Mutating a minibinder against a Mycoplasmopsis DUF1934 protein

A lone histidine sat on a loop at the binding site of this target, a DUF1934 domain-containing protein from Mycoplasmopsis, beside strands rich in hydrophobic side chains. The binder was a helical protein of 86 residues. Every structure and outcome here was predicted by computation, and none was measured.

Target: MKIRFTSIQDHKIKNQEPKIVSFEADAEYDLFLDDEDPKQLQYHTYHFKEPSIGESNRIEINSERVNIFTGMSTLTMLKGQKAPNSFVKVDGTQFFLKPFLHEVVIEGNIKKFKYELFGPKDDLIGEFNVSIEELE

Starting binder: MSEEEREEREEREKAEIARYLRSKGLDGLADIAERDYRYYVRNGLTAEEILWGYVQADKRIPPTSIIGDIYASALLYIMAERARRR

The predicted pose of the binder on its target:
Amino acid sequence: MKIRFTSIQDHKIKNQEPKIVSFEADAEYDLFLDDEDPKQLQYHTYHFKEPSIGESNRIEINSERVNIFTGMSTLTMLKGQKAPNSFVKVDGTQFFLKPFLHEVVIEGNIKKFKYELFGPKDDLIGEFNVSIEELE
Amino acid sequence: MSEEEREEREEREKAEIARYLRSKGLDGLADIAERDYRYYVRNGLTAEEILWGYVQADKRIPPTSIIGDIYASALLYIMAERARRR
């Protein structure tokens, strides 16, 4: 299927416009159930290549959790709390991050989520509003 | 060096780095550099090292990538932690 991916990236800098990363991509869509999830919620799962660098992205979305996997990063998110075990790889080092998932909206062909990303000292790196629109 | 002199130096260095990054079309990184400059300098990075870090991050993963700005922040944080320990 074809999707429109949009990420509105706000570094919370006074008098600055948020940065927008947006593109269309061919995505593999699937429903995935993690049998170990006590709520038994299915993920809407998208796998696509980011055009700018050709890196694979896997994004898994349900009403309580969002997971993002790239070649260089893993973001695992839980609604309403800073979540452990997220990182980006830099020079072979895992730099740990703490995402806080604020909101997930699942409305037919549109999945949206909003999260904040904190560093290891709870410093704000940025706020991200992401949407995936299924185009066909 | 007095606190006032230190802050004035930091503001000049920060402005020079941000101006350079904007001259290369790296407006997003310039904004991040302005936000975080003082933290990195106070952890022991020089202005030259900070600029180098943002330039390297852009070369490795451009800011047009989904994770570009996250990667840049991570690289500079790692550099700052290493500088603090030396």

Each round mutated the parent, the best binder so far, and was compared with it.

Round 1. Ala18→Val changed a helix 1 residue with no steady target contact, and Ile61→Val shortened a loop residue lying against the target's Met72. The pair ranked better and became the parent. Val61 still touched Met72, while Val18 made no steady contact. Small packing gains elsewhere did not reveal which mutation helped.

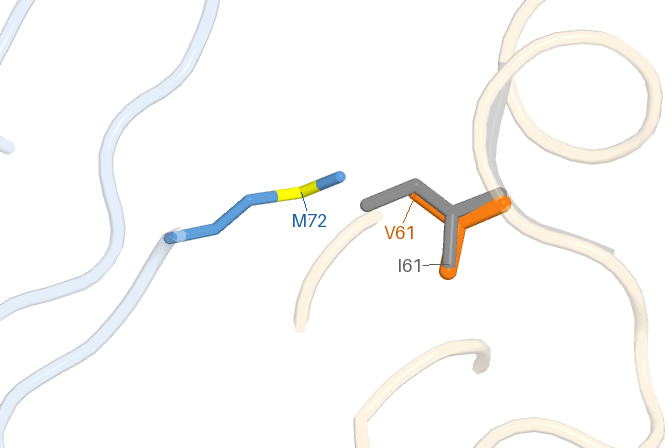
Ile61→Val beside the target's Met72, with the old side chain gray, the new one orange and target residues blue. Dashes in these pictures mark polar contacts in a single prediction; only those that persist from model to model count as bonds in the text.

Round 2. Ile66→Glu altered a loop residue that packed against the target's Phe5, Phe23 and Glu50 and made backbone hydrogen bonds to Gln9 and Glu50. The modelled interface deteriorated, and the parent stayed. Glutamate still touched Phe5 and hydrogen-bonded to Ser7 and Tyr115, but lost the other contacts. A negative charge probably suited this largely hydrophobic pocket poorly.

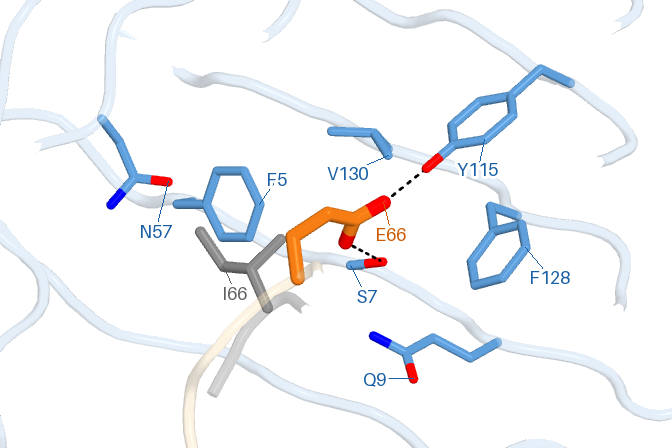
Ile66→Glu among the target's Phe5, Ser7, Gln9 and Tyr115.

Round 3. Ile67→Trp and Asp69→Trp both fell in helix 4, where Ile67 touched the target's Met72 and Asp69 formed a hydrogen bond to His11 and a salt bridge with Lys19. The variant ranked worse and was dropped. Trp67 spread across the target's Thr70, Met72, Ser73 and Leu75, while Trp69 merely rested on His11. The lost polar bonds may have outweighed the added packing.

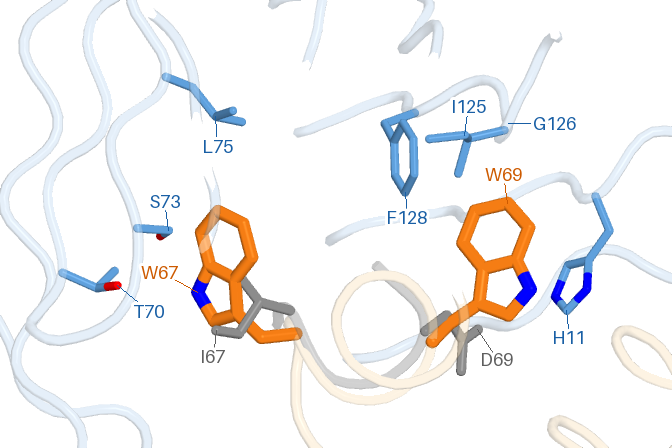
Ile67→Trp and Asp69→Trp near the target's His11, Thr70, Ser73 and Leu75.

Round 4. Ile32→Val trimmed one carbon from a helix 2 residue packed against the target's His11. It ranked worse and was not kept. Valine still reached His11, but the binder's Asp31 no longer did, and its Arg35 lost a hydrogen bond to the target's Leu124 backbone. The fit here may have been sensitive to shape.

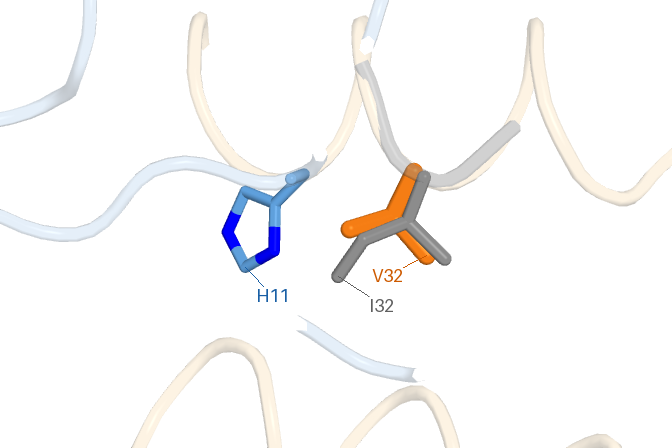
Ile32→Val beside the target's His11.

Round 5. Tyr77→Arg replaced a helix 4 residue that lay against the target's Phe95 and Asp123 and hydrogen-bonded to the latter. The modelled interface improved, giving a new parent. Arginine kept the Phe95 packing and formed a salt bridge with Asp123. Its long stem and positive tip seemed well matched to a ring beside an acid.

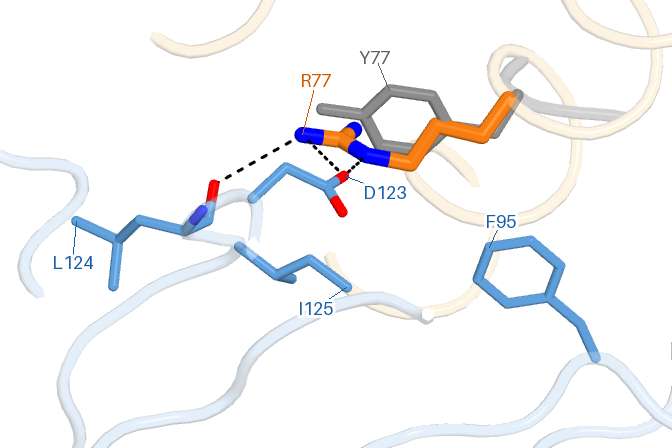
Tyr77→Arg with the target's Phe95 and Asp123.

Round 6. Tyr71→Leu removed a helix 4 ring that rested on the target's Met72 and Val90. This ranked far worse, so the parent stood. Leucine only grazed Met72, Lys89 and Val90, suggesting that hydrophobicity was not enough without the ring's reach.

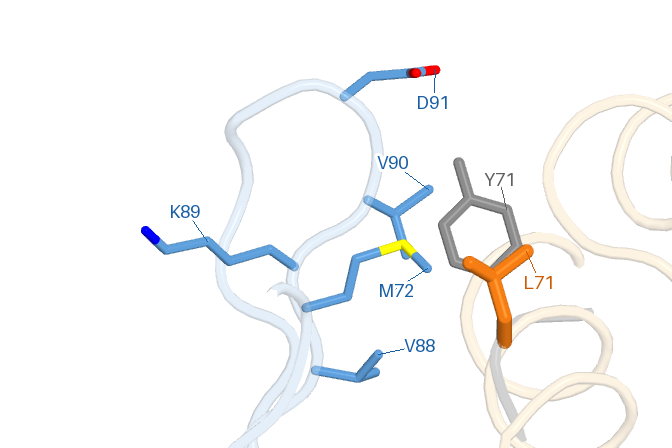
Tyr71→Leu near the target's Met72, Lys89 and Val90.

Round 7. Arg77→Gly removed the side chain that touched the target's Phe95 and paired with Asp123. The modelled interface deteriorated, and arginine was retained. Glycine hardly met Phe95, and the salt bridge between the binder's Glu81 and the target's Lys121 vanished too. Glycine's flexibility may also have loosened the helix.

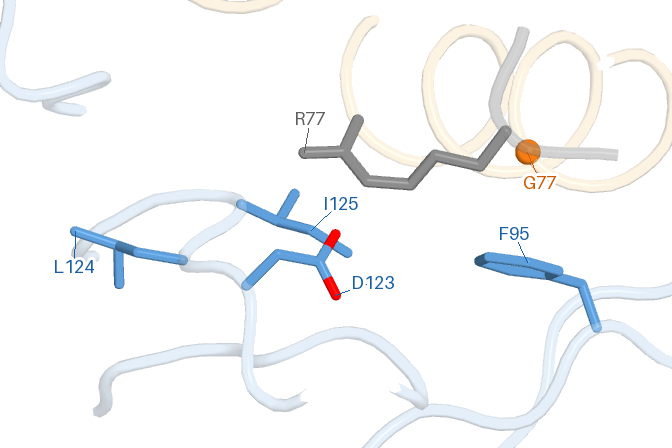
Arg77→Gly near the target's Phe95 and Asp123.

Round 8. Asp31→Gly, in helix 2, replaced a residue touching the target's Gln16, and Ala74→Val, in helix 4, enlarged one touching Phe95. The ranking was essentially unchanged, and the parent remained. Val74 packed against the target's Val88, Phe95 and Leu97, while Gly31 only brushed Ile13 and Gln16. A gain and a loss may have cancelled, or neither mattered much.

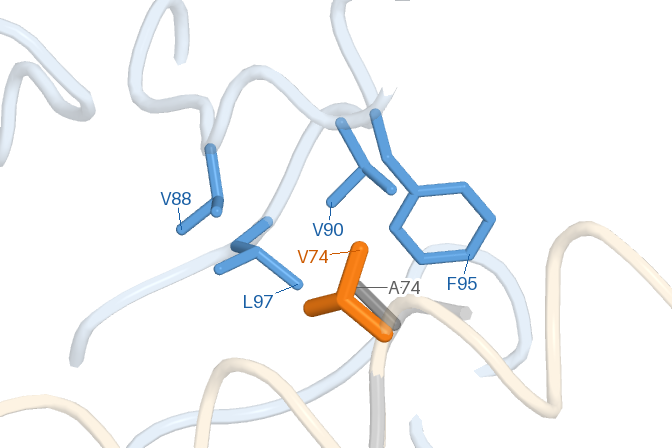
Ala74→Val among the target's Val88, Val90, Phe95 and Leu97.

Round 9. Ile32→Ala cut the side chain lying on the target's His11 down to a methyl group. The variant ranked worse and was set aside. Alanine scarcely touched the histidine, probably because it was too short.

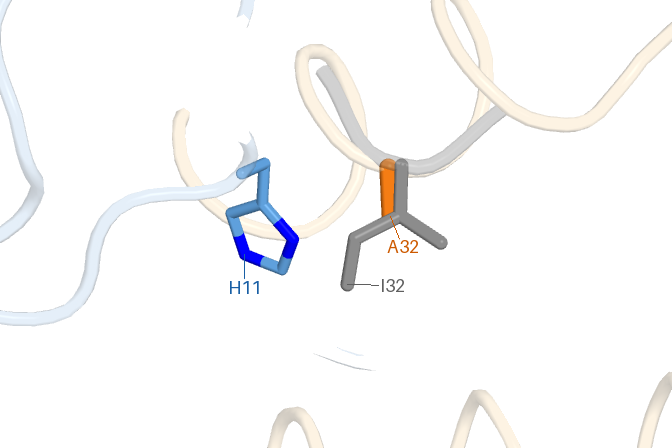
Ile32→Ala beside the target's His11.

Round 10. Ala74→Asp and Arg77→Glu put acids at two positions that packed on the target's Phe95, the second also pairing with Asp123. The combination ranked far worse and was discarded. No reliable pose emerged, so its contacts were unknown. Burying a charge against Phe95 and repelling Asp123 were both plausible costs.

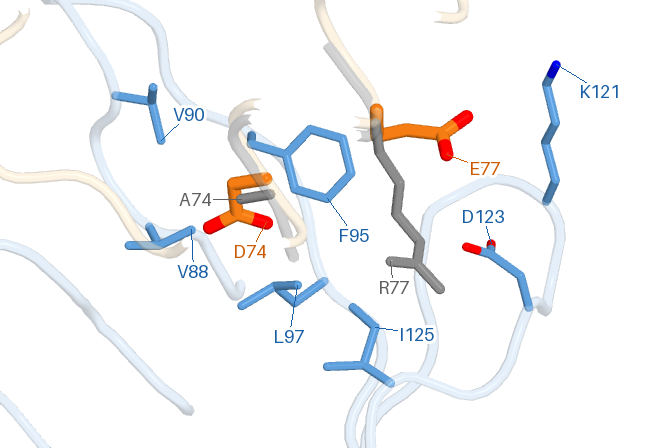
Ala74→Asp and Arg77→Glu, laid onto the parent's pose, near the target's Phe95 and Asp123.

Round 11. Ile66→Trp enlarged the loop residue that sat against the target's Phe5, Phe23 and Glu50. It ranked better and became the parent. Tryptophan kept the backbone bonds to Gln9 and Glu50, packed against the target's Phe5, Ile68 and Leu75, and added a hydrogen bond to Asn57. Its broad ring, carrying one polar NH, probably filled the pocket more fully, although the binder's Tyr71 lost its packing on Met72.

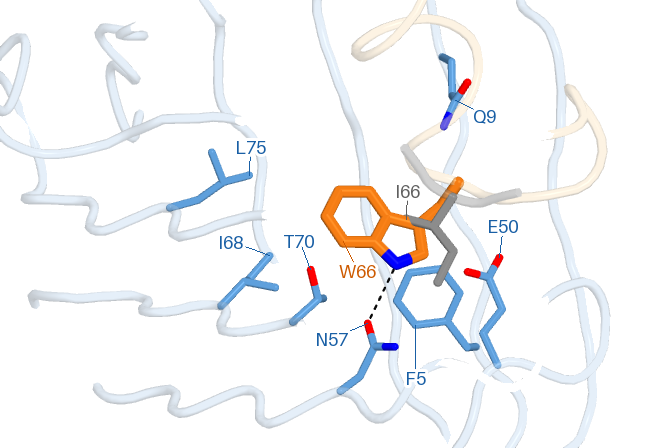
Ile66→Trp among the target's Phe5, Asn57, Ile68 and Leu75.

Round 12. Gly28→Glu and Arg35→Leu changed helix 2. Gly28 only skimmed the target's His11 and Lys19, whereas Arg35 hydrogen-bonded to the backbones of His11 and Ile125 and packed on Ile13 and Ile125. The modelled interface deteriorated sharply, and neither was kept. Glu28 touched Lys19, and Leu35 retained only Ile13. The missing hydrogen bonds were a likely cost, though Glu28 could have contributed.

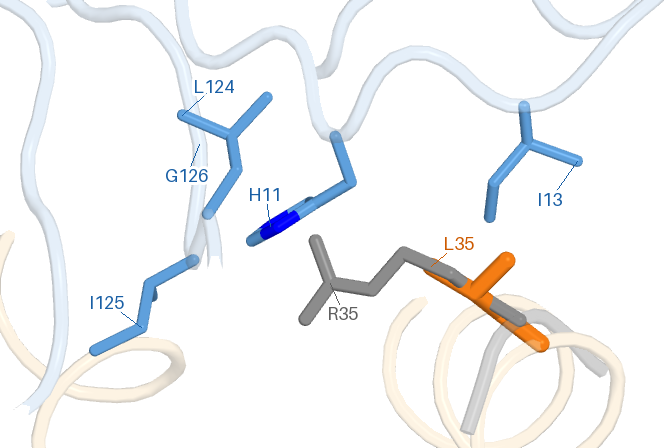
Arg35→Leu near the target's His11, Ile13 and Ile125.

Round 13. Trp66→Thr shrank the residue lodged against the target's Phe5, Ile68 and Leu75. It ranked worse, so tryptophan stayed. Threonine touched Phe5 and Phe23 and still bonded to Asn57, but both backbone hydrogen bonds disappeared. The Asn57 bond apparently could not make up for an underfilled pocket.

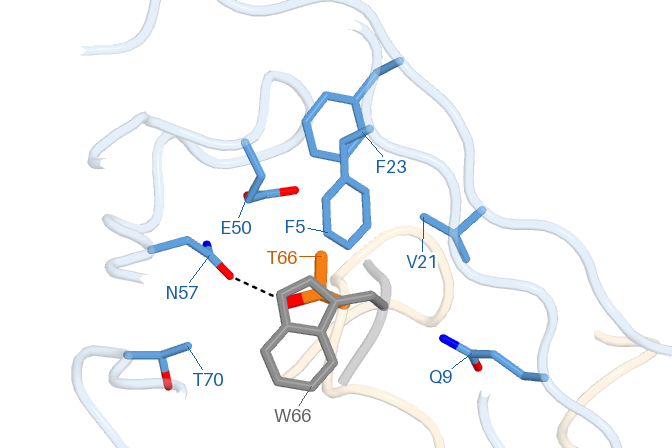
Trp66→Thr among the target's Phe5, Phe23 and Asn57.

Round 14. Ile32→Leu reshaped the residue on the target's His11, and Arg35→Tyr replaced the one bonded to the His11 and Ile125 backbones. Together they ranked worse and were dropped. Leu32 still packed on His11, while Tyr35 touched only Ile13. Tyrosine's hydroxyl did not recover arginine's bonds, a plausible but unisolated cause.

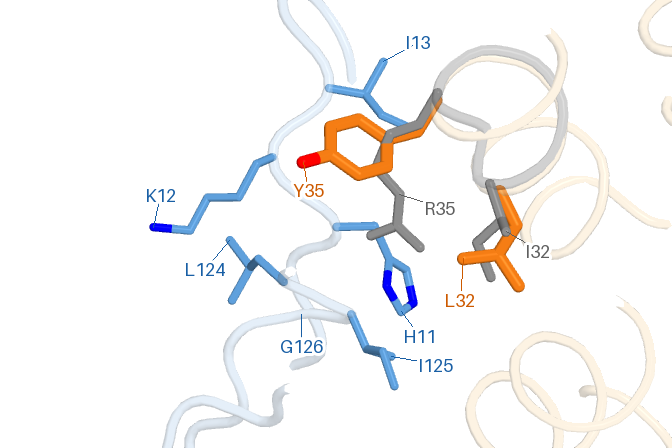
Ile32→Leu and Arg35→Tyr near the target's His11, Ile13 and Ile125.

Round 15. Arg35→Phe changed only the residue linking the target's His11 and Ile125 backbones. The variant ranked far worse, leaving the parent in place. Phenylalanine kept just the Ile13 contact. This single mutation suggested that arginine's reach and hydrogen-bond donors, lacking in a plain ring, were important.

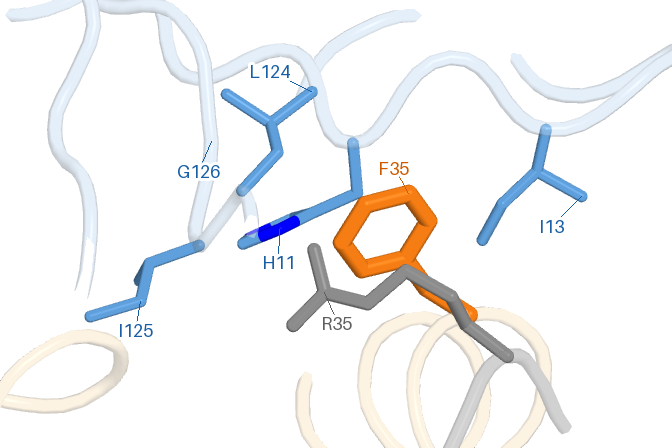
Arg35→Phe near the target's His11, Ile13 and Ile125.

Round 16. Ile32→Trp put a large ring at the position packed against the target's His11. The modelled interface deteriorated markedly, and isoleucine was retained. Tryptophan made no steady target contact and was probably too bulky to settle there.

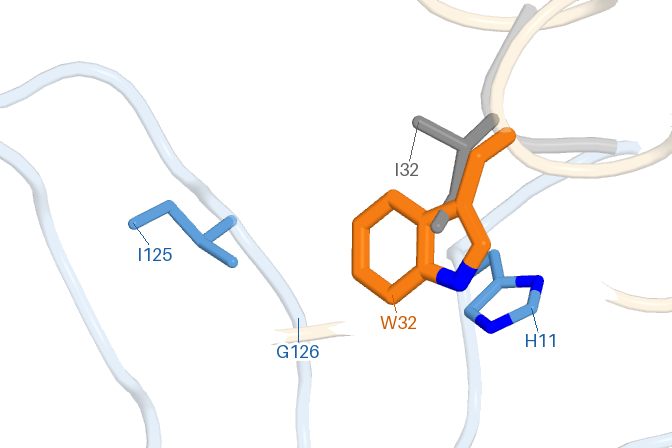
Ile32→Trp near the target's His11, Ile125 and Gly126.

Round 17. Ser65→His and Trp66→Ala changed adjacent loop residues. Ser65 hydrogen-bonded to the target's Glu50 and touched Ile53, while Trp66 occupied the Phe5 pocket. The pair ranked far worse and was not carried forward. His65 packed on Glu50 and Ile53 and bonded to Glu55 instead, and Ala66 kept only Phe5 and the backbone bond to Gln9. Emptying the pocket probably hurt, though histidine's share was unknown.

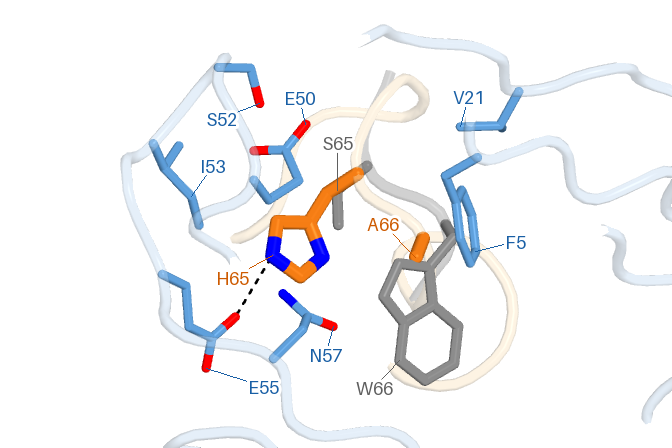
Ser65→His and Trp66→Ala near the target's Phe5, Glu50, Ile53 and Glu55.

Round 18. Thr64→Ile altered a loop residue that grazed the target's Val21, Glu50 and Ser52, and Arg77→Met replaced the partner of Phe95 and Asp123. This ranked far worse, and the parent stayed. Ile64 touched Ser52, and Met77 packed on Phe95, Asp123 and Ile125, but the salt bridges to Asp123 and Lys121 were gone. Lost charge pairing was a likely cost, although Ile64 may have added to it.

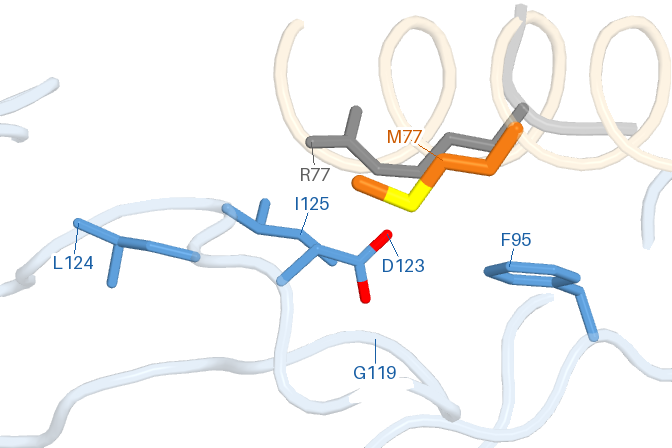
Arg77→Met near the target's Phe95, Asp123 and Ile125.

The best design came from round 11 and carried Ala18→Val, Ile61→Val, Ile66→Trp and Tyr77→Arg. It ranked far better than the start, with a confidently predicted interface.

Final binder: MSEEEREEREEREKAEIVRYLRSKGLDGLADIAERDYRYYVRNGLTAEEILWGYVQADKRVPPTSWIGDIYASALLRIMAERARRR

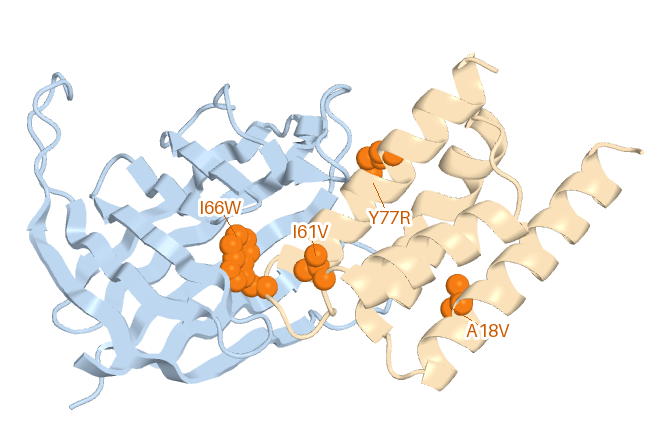
The final complex, with the target pale blue, the binder pale orange and the side chains that differ from the start as orange spheres.

Against this target, the predictions favored tryptophan at binder position 66, filling the pocket of the target's Phe5, Ile68 and Leu75 and bonding to Asn57. They favored arginine at 77, to lie on Phe95 and pair with Asp123, and at 35, to reach the His11 and Ile125 backbones. Position 71 preferred tyrosine to leucine against the target's Val90, and 32 preferred a medium-sized isoleucine against His11. With less direct evidence, the predictions supported aspartate at 69 for His11 and Lys19, and a small hydrophobic residue at 74 for Phe95. They argued against acidic or small residues at 66, acids facing Phe95 and Asp123, shrinking or enlarging residue 32, and trading the polar bonds at 35, 69 or 77 for hydrophobic bulk.